Mutating a nanobody against a Paracoccus MmcQ/YjbR family DNA-binding protein

The target, a MmcQ/YjbR family DNA-binding protein from Paracoccus: MTPPLKQDLVSAKRDWHFHSMSRELVNDLCARQPGAAWSDPWGEGHDCWKVGGKIFALIGAASETVSVKTASPEMAELLIQTGVAERAKYLHRSWVAVPLDSAPDELLHRIRASYKLIRDKLPKRLRDGLELS

The starting nanobody, numbered sequentially along its chain: QVQLQESGGGLVQPGGSLRLSCAASGRTSNIYSASWFRQAPGKEREFVAVAFVKSGSTFYADSVQGRFTVSRDDAKNTVYLQMNSLKPEDTAVYYCAILVIRPDGTTQYYWGQGTQVTVSA

Structure prediction before any mutation:
Amino acid sequence: MTPPLKQDLVSAKRDWHFHSMSRELVNDLCARQPGAAWSDPWGEGHDCWKVGGKIFALIGAASETVSVKTASPEMAELLIQTGVAERAKYLHRSWVAVPLDSAPDELLHRIRASYKLIRDKLPKRLRDGLELS
Amino acid sequence: QVQLQESGGGLVQPGGSLRLSCAASGRTSNIYSASWFRQAPGKEREFVAVAFVKSGSTFYADSVQGRFTVSRDDAKNTVYLQMNSLKPEDTAVYYCAILVIRPDGTTQYYWGQGTQVTVSA
């Protein structure tokens, strides 16, 4: 069973090293968004990212995914069906959970898309104070 | 609150090496990450490398993996980018950036002025 062994070795290495680096990388990507604010609302190691008081990205305490908003429930289903993301628990059906070990460009794209969707619904006064990234 | 000063850029032949430095001054507490970006003429600014303060981990764009090394000297509040095996496509203005995430949740991203790297064919 050579293929399962190779896959197991790669998965174990990615889980240990990439999960640690990927969480920090995702937090870095979220923090770069104009007006982004971090919080840990339960004090348990969550990373909650907001703009204008609204969440655009969330990483659970022991999570291996970042939850982000998509344009629609239909877009979310497409991303799930194609294997890009998973269903985001406890969030509206337009949200998905993207693996933290996804390619950095994919993570950035999903974070920016979520940020823009949330930002665009803020009152104009708040939006005018934000810089497009 | 934080000022960044890049240095070490210049003209180099393909295959050569350069070491960029980025000195941080001011209020340097709560640094989350230090990173390098670059922008070639007519192109969008792109990620190059990042070093995370807490874990010491580093991460690189695919295009520079194995050739570039980002490092930090905490005593000098300085971030370095060692660039080896340089190629003409590495020609760009290189920017360092520092991300601060404070305990109250506020974030601030600081950019340097940029330093030119030119790799002539």

Every structure and outcome below reflects a computer model's view of the interface, and none was measured in a laboratory.

1. The first variant combined Y32I, F52Y, F59Y and L99I. The binder's Tyr32 (CDR1) had touched target Glu24 and hydrogen-bonded to Asn27. On the target, Glu24, Leu25 and Asp28 met binder Phe52 (CDR2); Met21, Leu25 and Pro104 met binder Phe59 (CDR2); and Asp28 and Ala31 met binder Leu99 (CDR3). With these mutations, the nanobody was expected to bind far less tightly. The model could not place it reliably, and no single mutation could be blamed. The starting design remained the incumbent, the best so far.

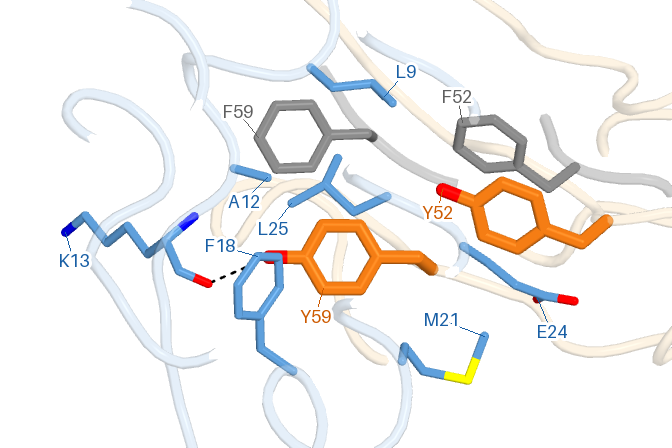
F52Y and F59Y near target Met21, Glu24 and Leu25, with old side chains gray, new ones orange and target residues blue. In every panel, a dashed line is a polar contact in that particular model; the text follows the consensus of the predictions, so the two can differ.

2. F52L alone replaced the CDR2 ring that lay against target Glu24, Leu25 and Asp28. The model expected binding to fall, and the incumbent stayed. Leucine reached the same residues, but the nanobody shifted. Its Tyr32 traded a hydrogen bond to target Asn27 for one to the Glu24 backbone, its Ile101 left target Trp49, and its Asp62 approached target Asp105. The lost packing and the neighboring negative charges may have been the cost.

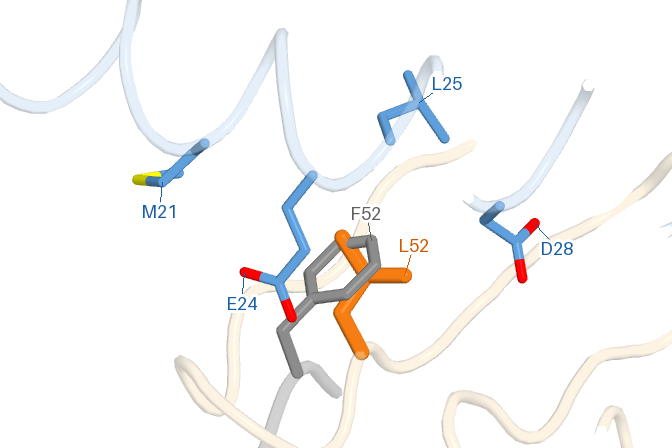
F52L beside target Glu24, Leu25 and Asp28.

3. F59L replaced the CDR2 ring resting on target Met21, Leu25 and Pro104. The prediction suggested better binding, and this variant became the incumbent. Leucine kept only the contact with target Leu25. Fewer contacts did not explain the gain, though a smaller aliphatic side chain may have fitted this hydrophobic patch more comfortably.

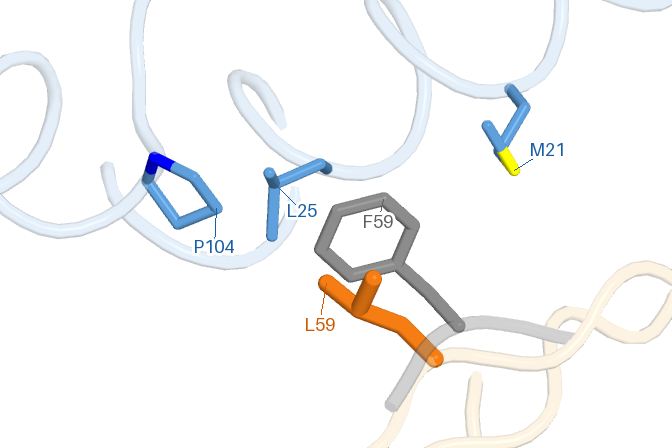
F59L beside target Met21, Leu25 and Pro104.

4. Y32V changed the CDR1 tyrosine that lay against target Glu24 and Asn27 and hydrogen-bonded to the latter. Binding was expected to decrease sharply relative to the incumbent, which was kept. No dependable binding position emerged. Valine, short and without a hydroxyl, probably could replace neither the ring's reach nor its polar tip.

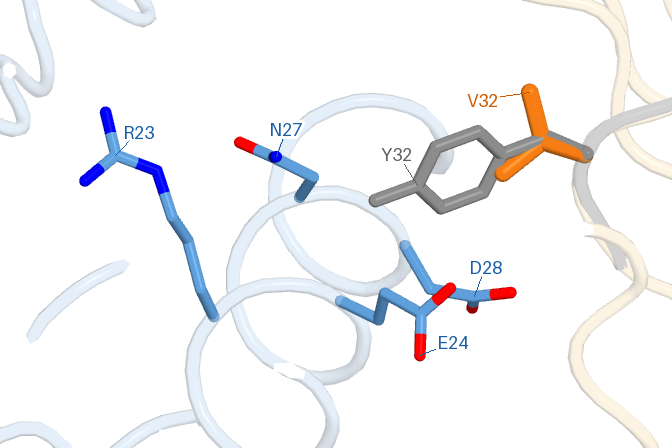
Y32V overlaid on the earlier pose, near target Glu24, Asn27 and Asp28.

5. S55N and S57D in CDR2 came with L99I and T107I in CDR3. Binder Ser55 had hydrogen-bonded to target Glu24, Ser57 touched target Met21, and Leu99 touched target Asp28 and Ala31. Binder Thr107 met target Ala31 and Trp49 and bonded to the Ala36 backbone. As modelled, the variant badly underperformed the incumbent and was dropped. Its placement was uncertain. Losing the threonine hydroxyl or adding an acid near target Glu24 could have hurt, but neither was tested alone.

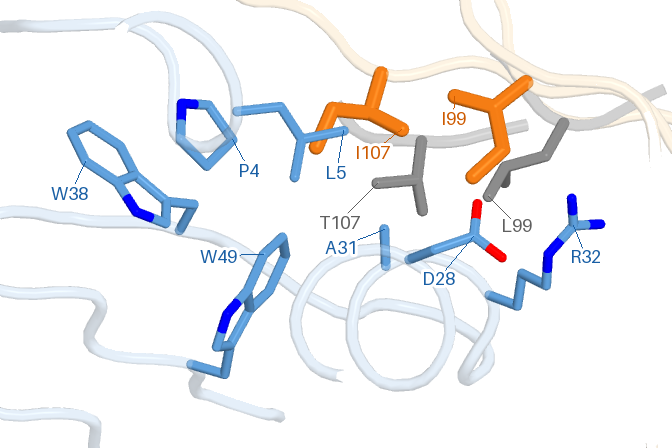
T107I and L99I near target Asp28, Ala31 and Trp49.

6. S55G removed the side chain of a CDR2 serine that held target Glu24 through both its hydroxyl and its backbone. This was likely a setback for predicted binding, so serine stayed. Glycine only grazed Glu24, the nanobody moved, and its Thr107 lost contact with target Ala31. New hydrogen bonds from binder Tyr32 and Ser57 to target Glu24 apparently did not make up for the original grip.

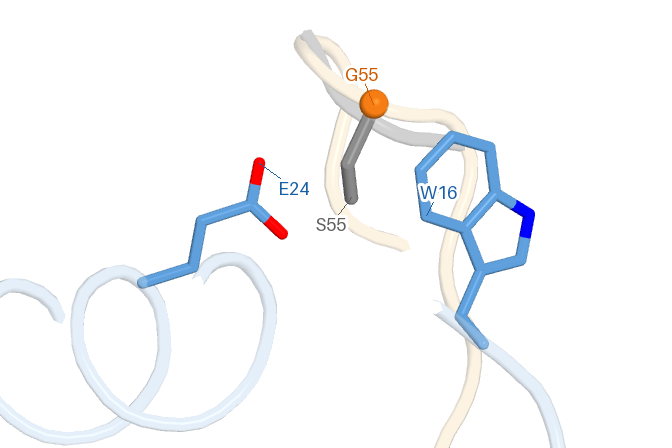
S55G near target Trp16 and Glu24, with the old binder overlaid on the new pose.

7. L59I was combined with L99M, G105P and T107M in CDR3. Binder Leu59 had touched target Leu25, and Leu99 target Asp28 and Ala31. Binder Gly105 and Thr107 had hydrogen-bonded to the backbones of target Trp38 and Ala36, respectively. With these mutations, the nanobody was expected to bind much less tightly, and the incumbent stood. The model found no convincing arrangement. Proline lacks a backbone amide hydrogen and methionine a hydroxyl, so either bond might have been lost, though the effects could not be separated.

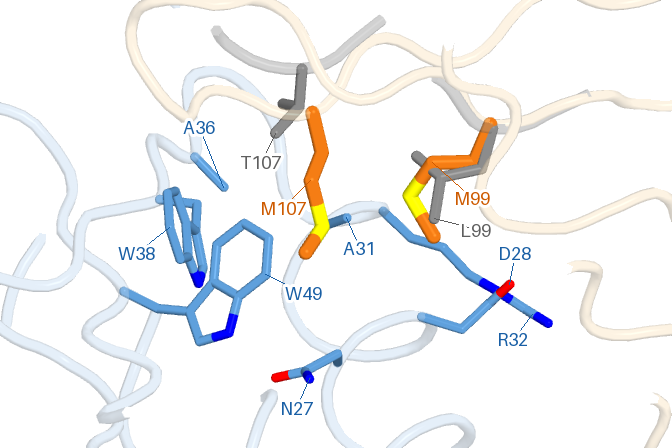
T107M and L99M overlaid on the earlier pose, near target Ala31, Ala36 and Trp49.

8. Y109N changed a CDR3 tyrosine that leaned on target Arg32 and hydrogen-bonded to it. The model expected binding to rise, and Y109N joined F59L in the incumbent. Asparagine still touched Arg32 but bonded to its backbone. As the nanobody shifted, its Ser35 gained a hydrogen bond to that arginine and its Leu99 packed against it, while its Tyr32 lost the bond to target Asn27. The smaller residue may have let the binder close around the arginine.

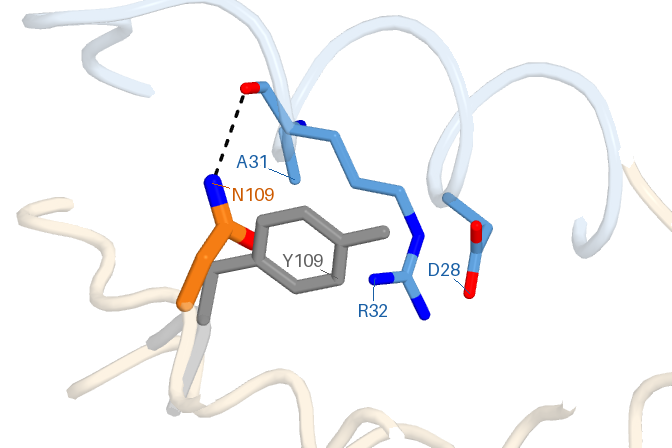
Y109N beside target Asp28, Ala31 and Arg32.

9. Y32F removed only the hydroxyl from the CDR1 ring, which now rested on target Glu24 and Asp28. The prediction suggested far poorer binding, and tyrosine was retained. Phenylalanine touched the same residues, so the contacts did not explain the loss. The hydroxyl may have suited these acidic surroundings even without a steady hydrogen bond.

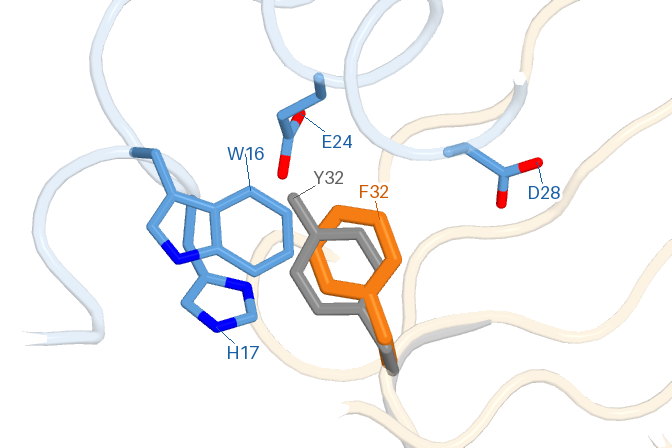
Y32F near target Glu24 and Asp28, with the old binder overlaid on the new pose.

10. L59F restored the original CDR2 ring where leucine touched target Leu25. Binding was expected to decrease relative to the incumbent, so leucine stayed. Phenylalanine touched target Met21 as well as Leu25, a reminder that an extra contact need not help. Together with the third variant, this suggested that an aliphatic side chain fitted here better than a ring.

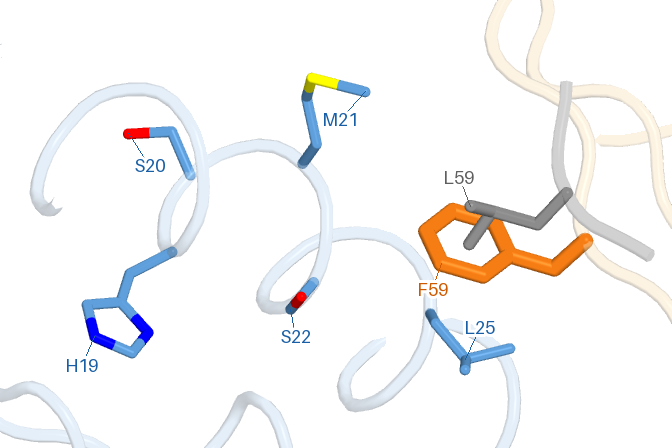
L59F beside target Met21 and Leu25.

11. T28V in CDR1 accompanied F52L, S57A and L59I in CDR2. Binder Thr28 had no consistent partner, Phe52 lay on target Glu24, Leu25 and Asp28, Ser57 brushed target Glu24, and Leu59 touched target Leu25. As modelled, the variant outperformed the incumbent and replaced it. Binder Ala57 and Ile59 both reached target Met21, Ile59 kept target Leu25, and Leu52 kept target Glu24 and Leu25, while Val28 still lacked a partner. The backbones of binder Lys54 and Ser55 gained hydrogen bonds to target Glu24. CDR2 probably seated better as a whole. Because F52L alone had hurt earlier, either its effect depended on its surroundings or the other mutations outweighed it.

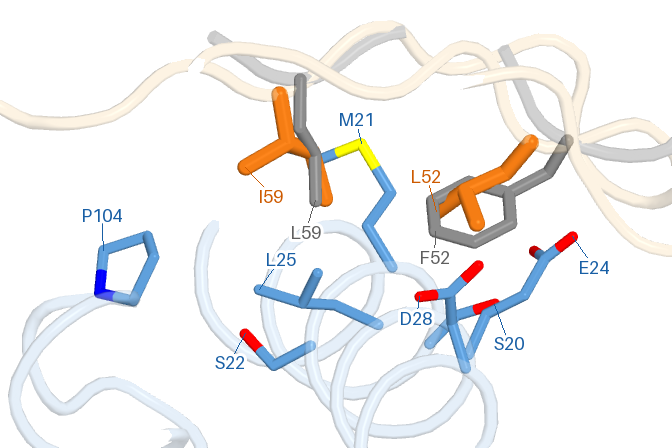
F52L and L59I beside target Met21, Glu24, Leu25 and Asp28.

12. Y32F, S33F and S35E in CDR1 came with I101E in CDR3. Binder Tyr32, Ser33 and Ser35 had hydrogen-bonded to the target's Glu24 backbone, Asp28 and Arg32, respectively, and binder Ile101 lay against target Ala31 and Trp49. The set was likely a large setback for predicted binding and was discarded. The model could not settle on a complex. Y32F had already been costly alone, and removing two more hydroxyls while putting charge on a hydrophobic patch may have added to the damage.

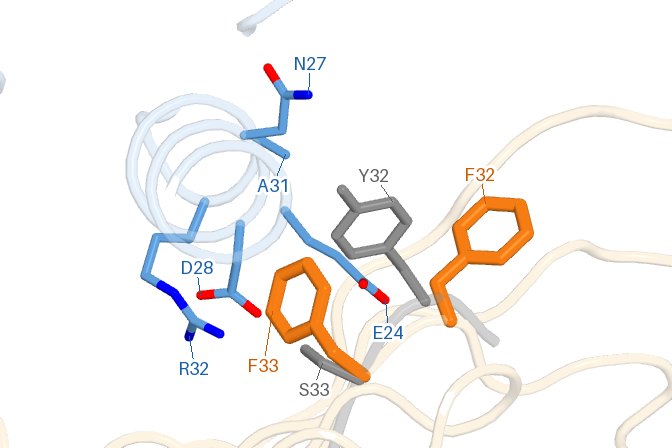
Y32F and S33F overlaid on the earlier pose, near target Glu24, Asn27 and Asp28.

13. L52Y put a phenol ring where the CDR2 leucine touched target Glu24 and Leu25. With it, the nanobody was expected to bind far less tightly, so leucine remained. Tyrosine met target Glu24 and Asp28, and the nanobody moved. Its framework lost the Glu44 salt bridge and Arg45 backbone hydrogen bond to target Arg112, along with the packing of binder Phe47 on target Pro104. The bulky, polar ring plausibly levered these distant contacts apart.

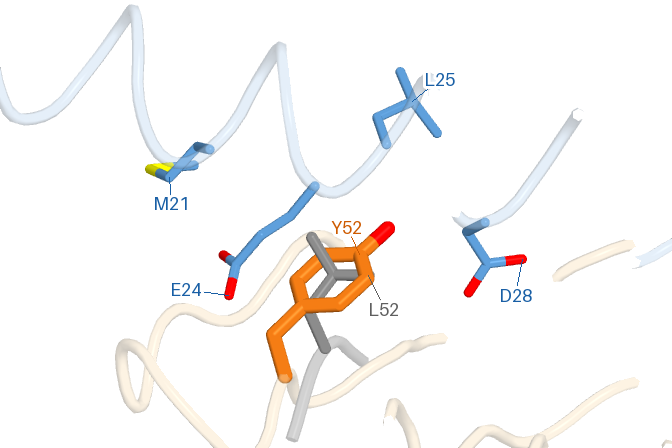
L52Y beside target Glu24, Leu25 and Asp28.

14. V53T, K54I and S55D in CDR2 were combined with L99F in CDR3. Binder Val53 had skimmed target Glu24, to which binder Lys54 and Ser55 hydrogen-bonded, and binder Leu99 lay against target Asp28, Ala31 and Arg32. The model expected binding to fall steeply, leaving the incumbent in place. No trustworthy structure resulted. Repulsion between the new aspartate and target Glu24, or crowding by phenylalanine, were possible causes that this variant could not distinguish.

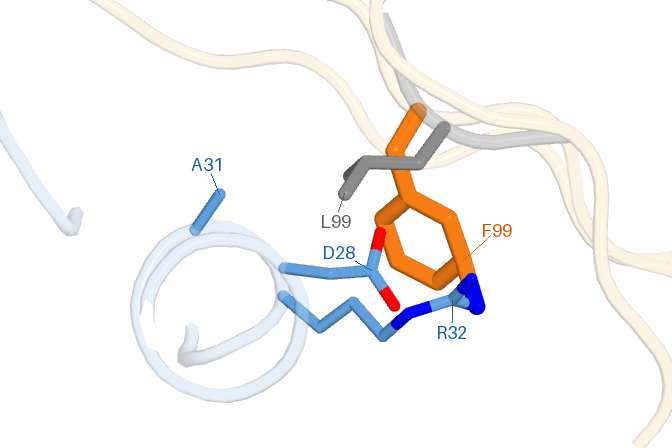
L99F near target Asp28, Ala31 and Arg32.

15. D104E lengthened an acidic CDR3 residue that only grazed target Trp38. The prediction suggested essentially unchanged binding, and the mutation was not adopted. Glutamate made the same glancing contact, so a conservative change at the rim of the interface probably mattered little.

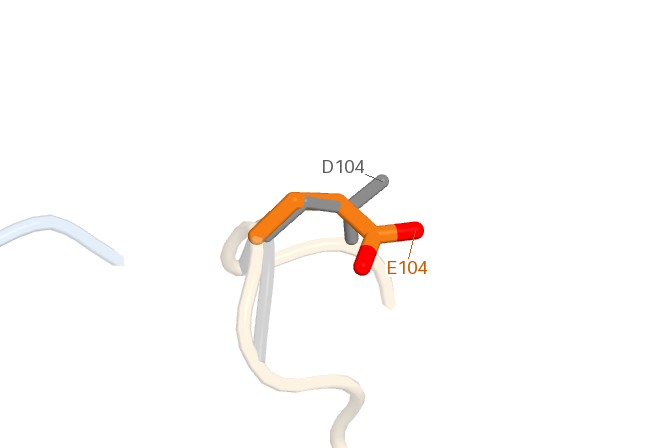
D104E, with no target residue close enough to be drawn.

16. Y32R, I59G, L99N and T107H spanned all three CDRs. Binder Tyr32 had bonded to the target backbone at Glu24, and binder Thr107 to that at Ala31 and Ala36. Binder Ile59 covered target Met21 and Leu25, and Leu99 target Asp28, Ala31 and Arg32. Binding was expected to decrease greatly relative to the incumbent, which was kept. The variant's position was unresolved. Disturbing hydrogen bonds and hydrophobic packing together probably removed too much support.

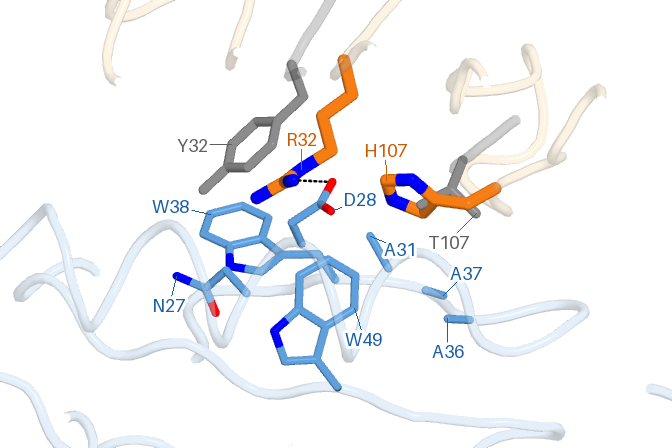
T107H and Y32R near target Asn27, Asp28, Ala31, Ala36 and Trp49.

17. R102L replaced a CDR3 arginine that had no lasting contact with the target. For predicted binding this was likely a wash, and arginine stayed. Leucine found no partner either. Elsewhere, packing against target Arg32 passed from binder Leu99 to Asn109, apparently an even exchange.

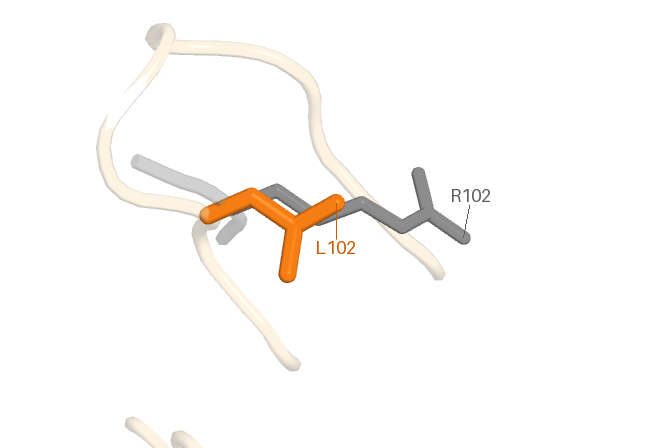
R102L, with no target residue near enough to be shown.

The best design was the eleventh variant, which carried T28V, F52L, S57A, F59I and Y109N relative to the starting nanobody and was predicted to bind far better, with a confidently modelled interface.

Its sequence: QVQLQESGGGLVQPGGSLRLSCAASGRVSNIYSASWFRQAPGKEREFVAVALVKSGATIYADSVQGRFTVSRDDAKNTVYLQMNSLKPEDTAVYYCAILVIRPDGTTQNYWGQGTQVTVSA

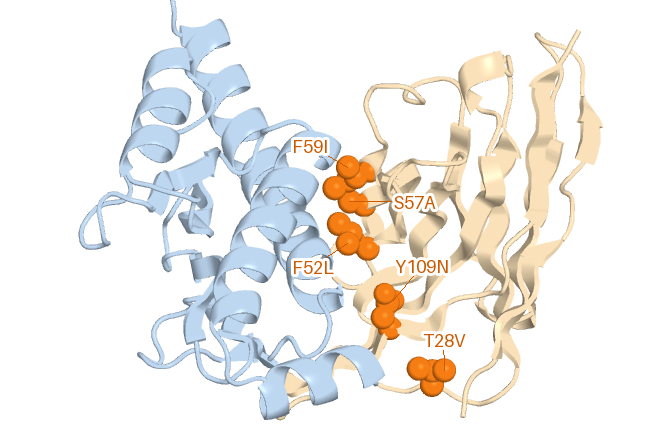
The whole final complex, with the target pale blue, the binder pale orange and side chains that differ from the start as orange spheres.

The predictions favored a binder that met the target's helical Glu24, Asp28 and Arg32 with neutral hydrogen-bonding groups. On the binder, these were Tyr32, the serines at 33, 35 and 55, and the CDR2 backbone. Asparagine was preferred to tyrosine at binder position 109, perhaps because it left room around target Arg32. Over target Met21 and Leu25, the preferred combination was aliphatic: binder Leu52, Ala57 and Ile59.

Other contacts persisted in the best model without being tested singly. Hydrophobic binder Leu99 and Ile101 covered target Ala31, with Ile101 also reaching target Trp49, while binder Gly105 and Thr107 bonded to the target backbone. In the framework, Phe37 and Phe47 rested on target Arg32 and Pro104, and binder Glu44 and Arg45 held target Arg112.

The predictions argued against replacing binder Tyr32, even with phenylalanine, and against tyrosine at 52, glycine at 55 or phenylalanine at 59. They also disfavored every combination that replaced a hydrogen-bonding residue, whereas the mutations at binder positions 102 and 104 were tolerated without gain.